# Mutating a minibinder against an McjB C-terminal domain protein

The target is a Microcin J25-processing protein McjB C-terminal domain-containing protein from Bacillales.

Target sequence: MLRKIKNLLAMNNRMKLYLLEALLYLGWARILKARQFAKVAPTLGIEREETSHEHHETTERTLGYVSRSVRTMAKHTPWESKCMVMAMAAMKMLERRGIESTLYLGTAKDHTGKMIAHAWLRSGPYYITGYEEMNKFITVNTFANKLSVRGEASKMRQTS

Starting minibinder: MKNFSKNMKKLMALNEELRLAGESSEEEGKRIRKKHEDWLDSLSDKDYRDLSYEVFDAGFEWV

Structure prediction before any mutation:
């Protein structure tokens, strides 16, 4: 308890804001995840498309903050924040900052033969959430959040 | 209902093949993934979408 409070106090203010945002988007994603996929899919992007794998040095730090904040906060939410919830939250955090991403859905069987599902998120060459064990899954759909020209709110792209 | 579609049963069978190949062979894993990709690519757009939506809504455990 005291150690966690001390760690939070030592954390820089930018990271604290990312953690708060991650908490809110994880909650949003948890609510949306509970609906039928037909209502969820339009929020994820263009089906069966992928965004560029091109490296962009100017976004690298932001990708790191989003990845770390979502993965860290997911361990502390009072609701279940598993792979799909994390991927959706991270996607929205990147979208808000004008950064495109690709969300992947996959299936596999676990070691007991039970069907399991996984979701992971990529932006450029970096996997933001869910990259552990993704190689064990078969991709069954992809969603490219390419951002329209209108969705490129220029002021949001100035975050660095 | 409780019955999975024909395409879901095929997906489950392919996932089982990959599980059984496990860590045994990179070559065998690549072959099974290719087989899976070719099968998914053979589906009509409607069947592909229906399968994807069935997966999400099936109640499988998420990692």
């Amino acid at each position: 308890m005291l150690r966690k409070i001390k760690n939070l106090l030592a954390m820089n203010n930018r990271m604290k804001l990312y953690l708060l945002e991650a908490l809110l988007y994880l909650g949003w994603a948890r609510i949306l995840k509970a609906r039928q996929f037909a209502k969820v899919a339009p929020t994820l992007g263009i089906e069966r498309e992928e965004t560029s794998h091109e490296h962009h040095e100017t976004t690298e730090r932001t990708l790191g903050y989003v990845s770390r904040s979502v993965r860290t906060m997911a361990k502390h939410t009072p609701w279940e924040s598993k792979c799909m919830v994390m991927a959706m939250a991270a996607m929205k955090m990147l979208e808000r900052r004008g950064i495109e991403s690709t969300l992947y859905l996959g299936t596999a069987k676990d070691h007991t033969g039970k069907m399991i599902a996984h979701a992971w998120l990529r932006s450029g060459p970096y996997y933001i959430t869910g990259y552990e064990e993704m190689n064990k899954f078969i991709t069954v759909n992809t969603f490219a959040n390419k951002l329209s020209v209108r969705g490129e709110a220029s002021k949001m792209r100035q975050t660095s | 209902m409780k019955n999975f579609s024909k395409n879901m049963k095929k997906l489950m069978a392919l996932n089982e093949e990959l599980r059984l190949a496990g860590e045994s062979s990179e070559e065998e894993g690549k072959r099974i993934r290719k087989k899976h990709e070719d099968w998914l690519d053979s589906l009509s757009d409607k069947d592909y979408r229906d399968l994807s939506y069935e997966v999400f809504d099936a109640g499988f455990e998420w990692v």

All structures and effects here are computed, not measured, with each effect coming from a comparison of predicted interfaces.

## Step 1: R33Y and F60M

The binder's R33, in helix 2, hydrogen-bonds to the target's backbone at N135 and F137, while F60, in the tail, rests on target M115. The double mutant ranks far worse. M60 keeps its contact and adds target A117, but Y33 loses the N135 bond. Arginine, with several hydrogen-bond donors, may suit this backbone better.

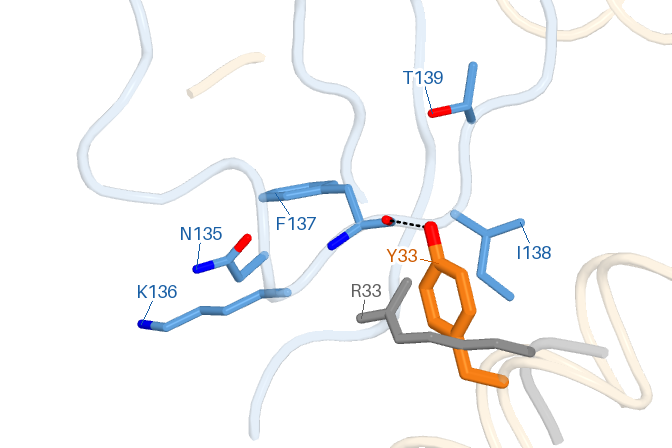
R33Y near target N135, F137 and I138, with the old side chain gray, the new one orange and target residues blue. Each close-up shows one of several predicted models, with close polar atoms joined by dashes; the description keeps to bonds found in a majority of the models.

## Step 2: Y48F and V63N

Y48, in helix 3, hydrogen-bonds to the backbone of target V140, and the terminal V63 touches target H118 and F137. Predicted affinity is essentially unchanged, and neither mutation is kept. F48 retains its packing without the bond, while N63 adds hydrogen bonds to target C83 and E133. Loss and gain may cancel.

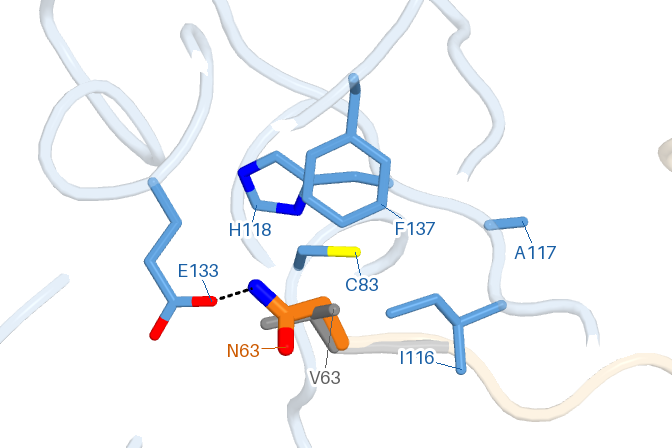
V63N with target C83, A117, H118, E133 and F137.

## Step 3: S52N and E61V

S52, in helix 3, hydrogen-bonds to target N141, and the tail's E61 forms a salt bridge with target K114. The changes are predicted to diminish binding. N52 adds a bond to the backbone of target V140, but valine cannot make the salt bridge, and binder Y53 loses its bond to target E47. Either loss could matter.

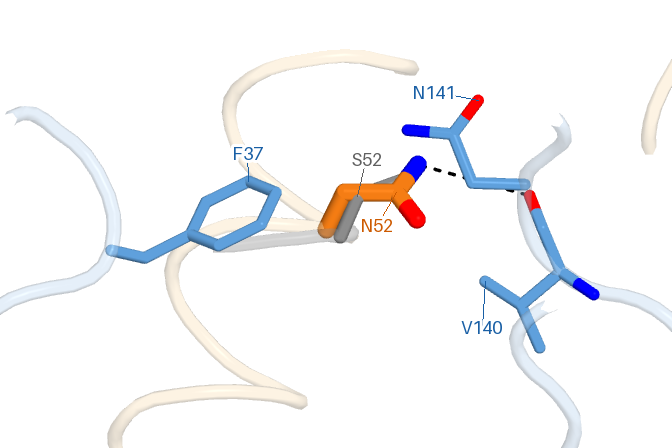
S52N beside target F37, V140 and N141.

## Step 4: L11Y and V63Y

L11, in helix 1, touches target V140, while V63 lies against target H118 and F137. This pair ranks about level with the working design, which stays. Y11 hydrogen-bonds to target T107 and Y63 reaches target E133. However, binder N15 and V55 lose packing against T107, perhaps offsetting the gains.

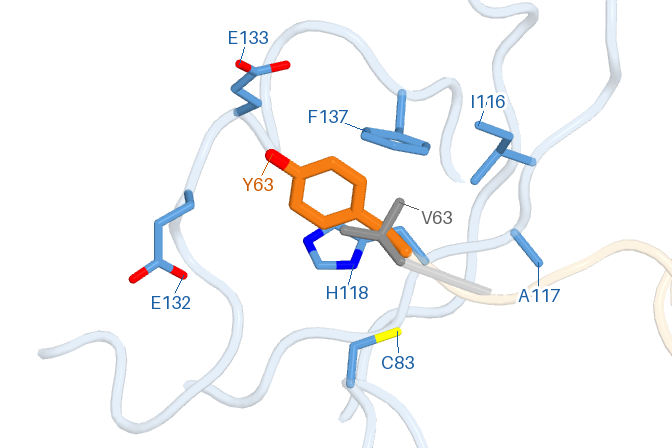
V63Y among target H118, E133 and F137.

## Step 5: E16M and D57L

E16, in helix 1, pairs with the charge of target K109, and D57, in helix 3, hydrogen-bonds to the backbone of target F37. Predicted affinity decreases sharply. Both new side chains still touch those partners, but nonpolar contact seems a poor substitute for a salt bridge and a hydrogen bond.

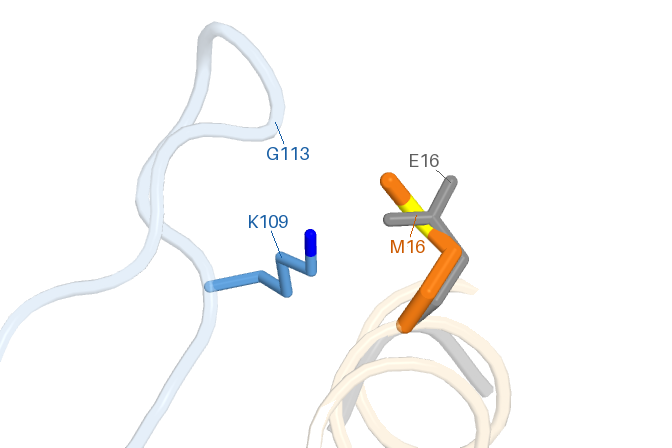
E16M next to target K109 and G113.

## Step 6: S52D and D57L

These mutations replace the helix 3 residues that hydrogen-bond to target N141 and the backbone of target F37. The variant underperforms badly in silico. Its placement on the target is too uncertain for contacts to explain why.

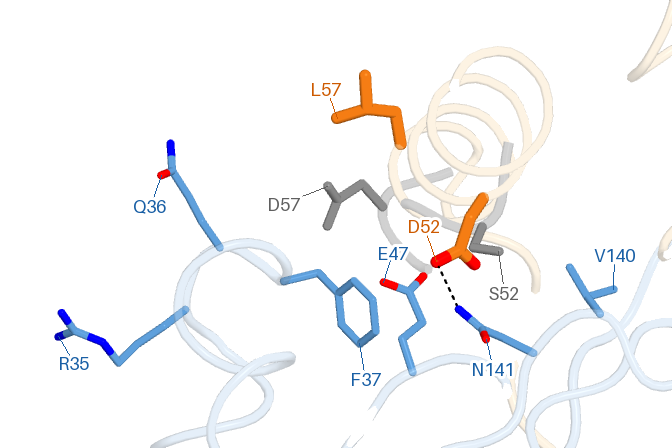
S52D and D57L with target Q36, F37, E47 and N141.

## Step 7: L11I and R33E

L11 touches target V140, and R33 bonds to the target's backbone at N135 and F137. The pair is predicted to destabilize the complex. I11 keeps its contact, whereas E33 only grazes N135. A carboxylate cannot donate hydrogen bonds to backbone carbonyls, which probably contributes.

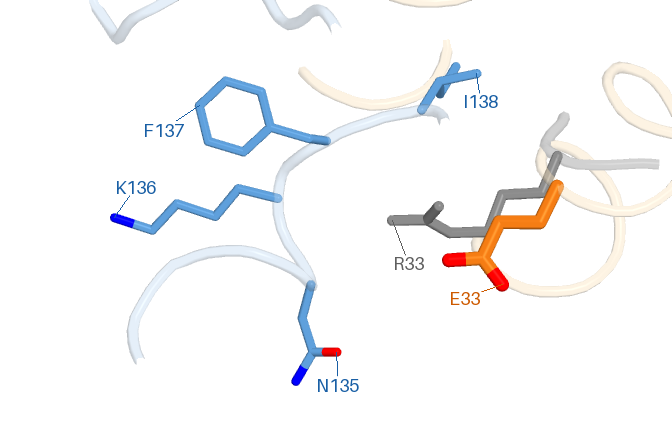
R33E near target N135, F137 and I138.

## Step 8: N15Y and W62Y

N15, in helix 1, hydrogen-bonds to target T107. The tail's W62 nestles among target K33, C83, M84, L105, A117 and H118. The result ranks far worse. Y62 loses L105, and Y15 gains contacts while binder L11 and R19 lose some. A ring at 15 may be too bulky for helix 1 to settle.

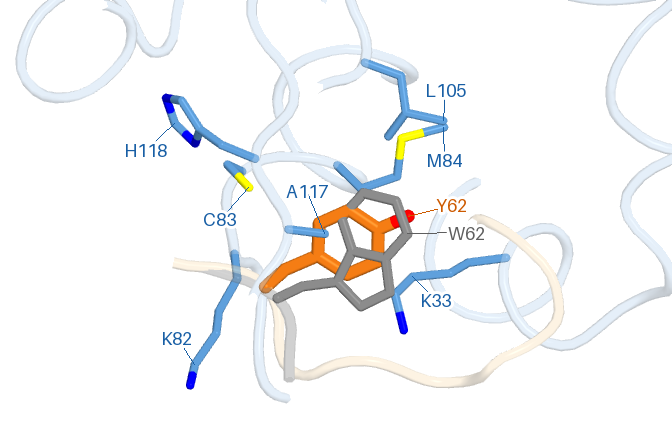
W62Y among target K33, C83, M84, L105, A117 and H118.

## Step 9: D57R and E61V

D57 bonds to the backbone of target F37, and E61 pairs with target K114. Replacing both acids is predicted to diminish binding greatly. R57 finds no lasting partner, and V61 keeps only the backbone bond to target A117. Negative charge plausibly suits this lysine-bearing part of the target.

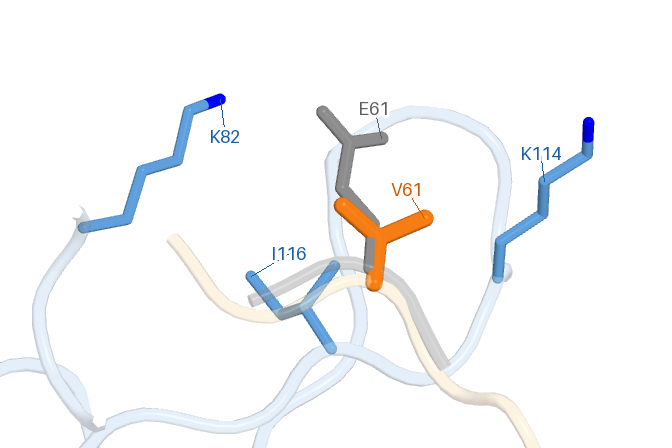
E61V with target K82, K114 and I116.

## Step 10: N15W and D57Y

N15 lies against target T107, A108 and M115, and D57 meets the backbone of target F37. Predicted affinity drops steeply. Both rings add contacts, and Y57 still bonds to F37, yet binder L11, E16 and L18 all lose packing. Again, bulk at 15 may displace helix 1.

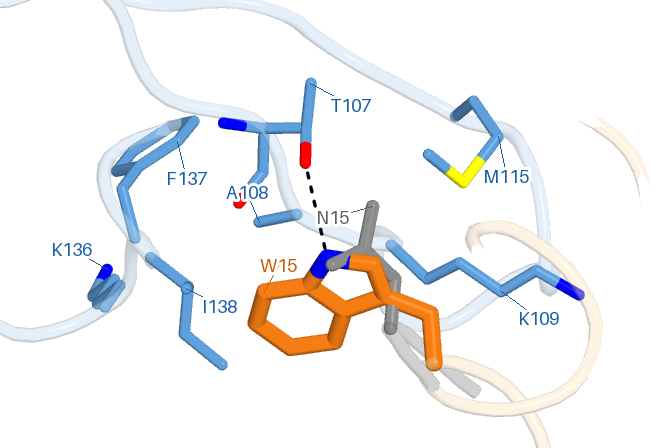
W15 from N15W against target T107, K109, M115, F137 and I138.

## Step 11: N15L and D45A

N15 hydrogen-bonds to target T107, and D45, in helix 3, forms a salt bridge with target R48. This variant outperforms in silico and becomes the working design. Both polar interactions disappear, but L15 extends to target K109 and I138, and binder R19 gains a bond to the backbone of target H111. Leucine may fill this site without an aromatic ring's crowding, though its effect is not isolated.

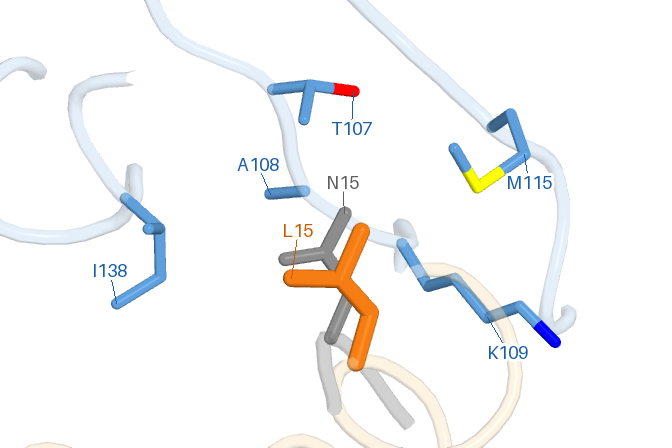
N15L with target T107, A108, K109, M115 and I138.

## Step 12: R19H and E61A

R19, in helix 1, now reaches the target's loop around H111, and E61 bridges to both K82 and K114 of the target. The mutations are predicted to destabilize the complex. H19 merely brushes the loop and A61 forms neither salt bridge, suggesting that reach and charge matter here.

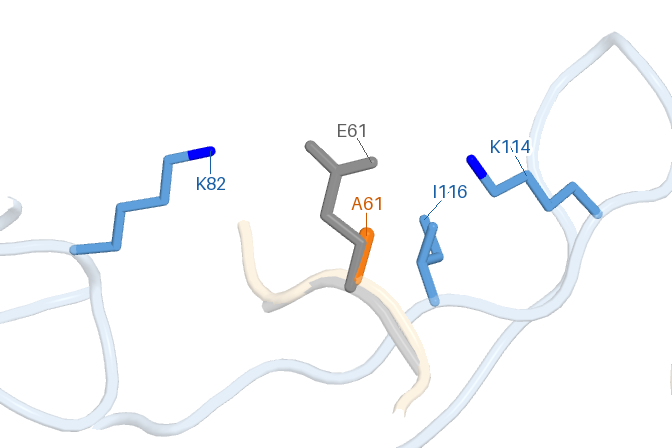
E61A near target K82, K114 and I116.

## Step 13: S52H and V63W

S52 bonds to target N141, while V63 touches target I116 and F137. Together the mutations rank much worse. W63 gains contacts, and H52 bonds to target E47 while binder Y53 loses its hold on that residue. The larger side chain at 52 may disturb helix 3.

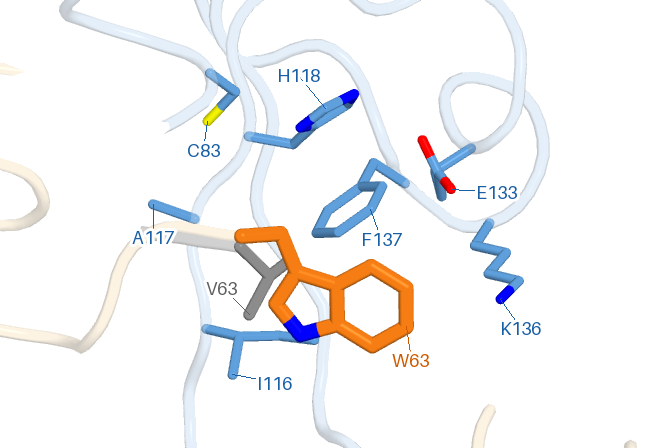
V63W beside target I116, E133, K136 and F137.

## Step 14: F56M and W62F

F56, in helix 3, touches target F37, L105 and V140, among others, and W62 sits by target C83, M84 and L105. Predicted binding holds roughly steady, so the working design stands. F62 loses L105, while M56 touches both M84 and L105. This region apparently accepts different hydrophobic shapes.

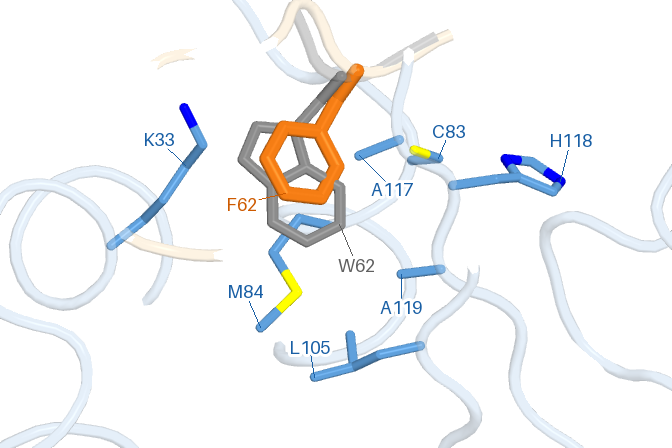
W62F among target K33, C83, M84, L105 and H118.

## Step 15: L18Y and R33E

L18, in helix 1, and R33 both touch target I138, and R33 also bonds to the nearby backbone. Predicted affinity decreases. Both replacements still reach I138, but the backbone bonds vanish, the likely cost here as in step 7.

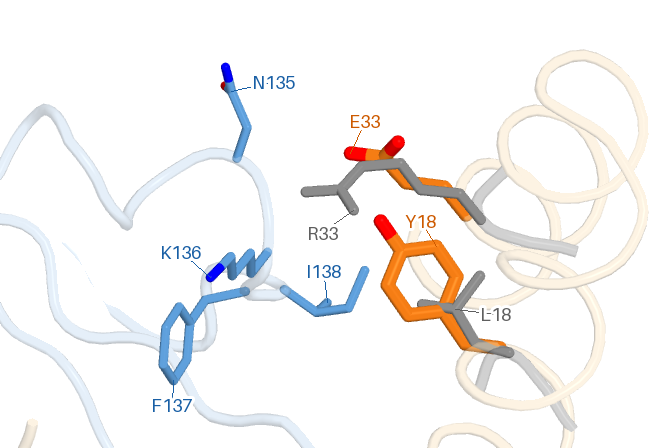
R33E and L18Y around target N135, F137 and I138.

## Step 16: H36I and F56Y

H36, in helix 2, touches target I138, and F56 lies against target F37, L105 and V140. The pair is predicted to boost binding and is carried forward. I36 offers I138 a nonpolar partner, while Y56 shifts toward target M84 and hydrogen-bonds to the backbone of target K33. Either could account for the gain.

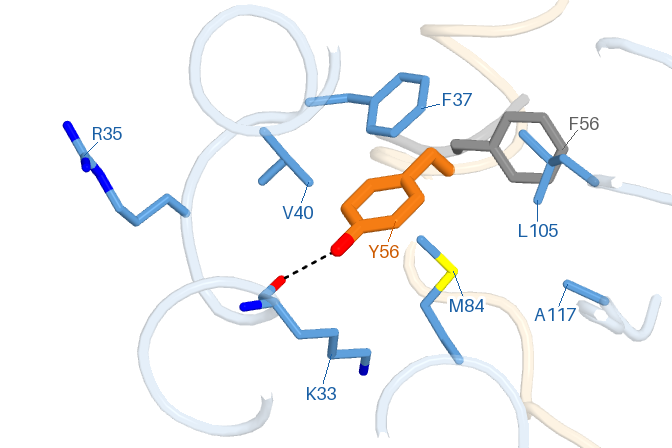
F56Y with target K33, F37, M84 and L105.

## What this target wants

The best design carries N15L, H36I, D45A and F56Y and ranks far better than the start.

Final sequence: MKNFSKNMKKLMALLEELRLAGESSEEEGKRIRKKIEDWLDSLSAKDYRDLSYEVYDAGFEWV

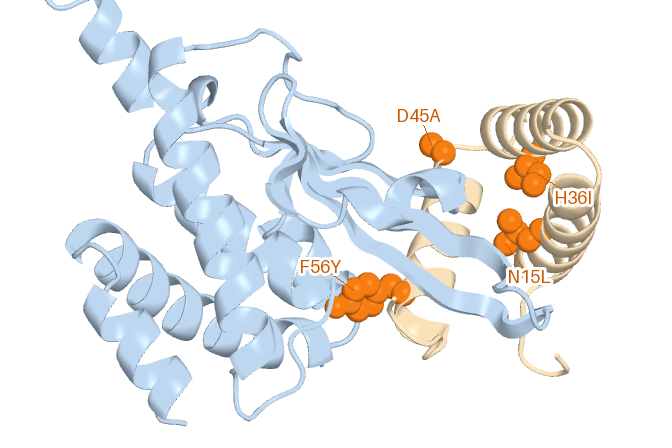
The final complex, with the target pale blue, the binder pale orange and mutated side chains as orange spheres.

Because mutations came in pairs, individual preferences are inferences. The predictions favor aliphatic side chains at binder positions 15, 18 and 36, around target I138. They favor tyrosine at 56, against target F37, and an aromatic at 62, by target M84. Binder Y48 and Y53 also line the interface, near target V140 and E47 respectively.

On the polar side, they favor arginines at 19 and 33 for the target's backbone, glutamates at 16 and 61 for target K109 and K114, a small serine at 52 and aspartate at 57. The salt bridge from 45 appears dispensable, and 63 seems to tolerate asparagine or tyrosine.

The predictions argue against aromatic rings at 15, larger residues at 52, an acid at 33 and replacing D57 or E61. Extra contacts from one bulky residue often come with losses among its neighbors.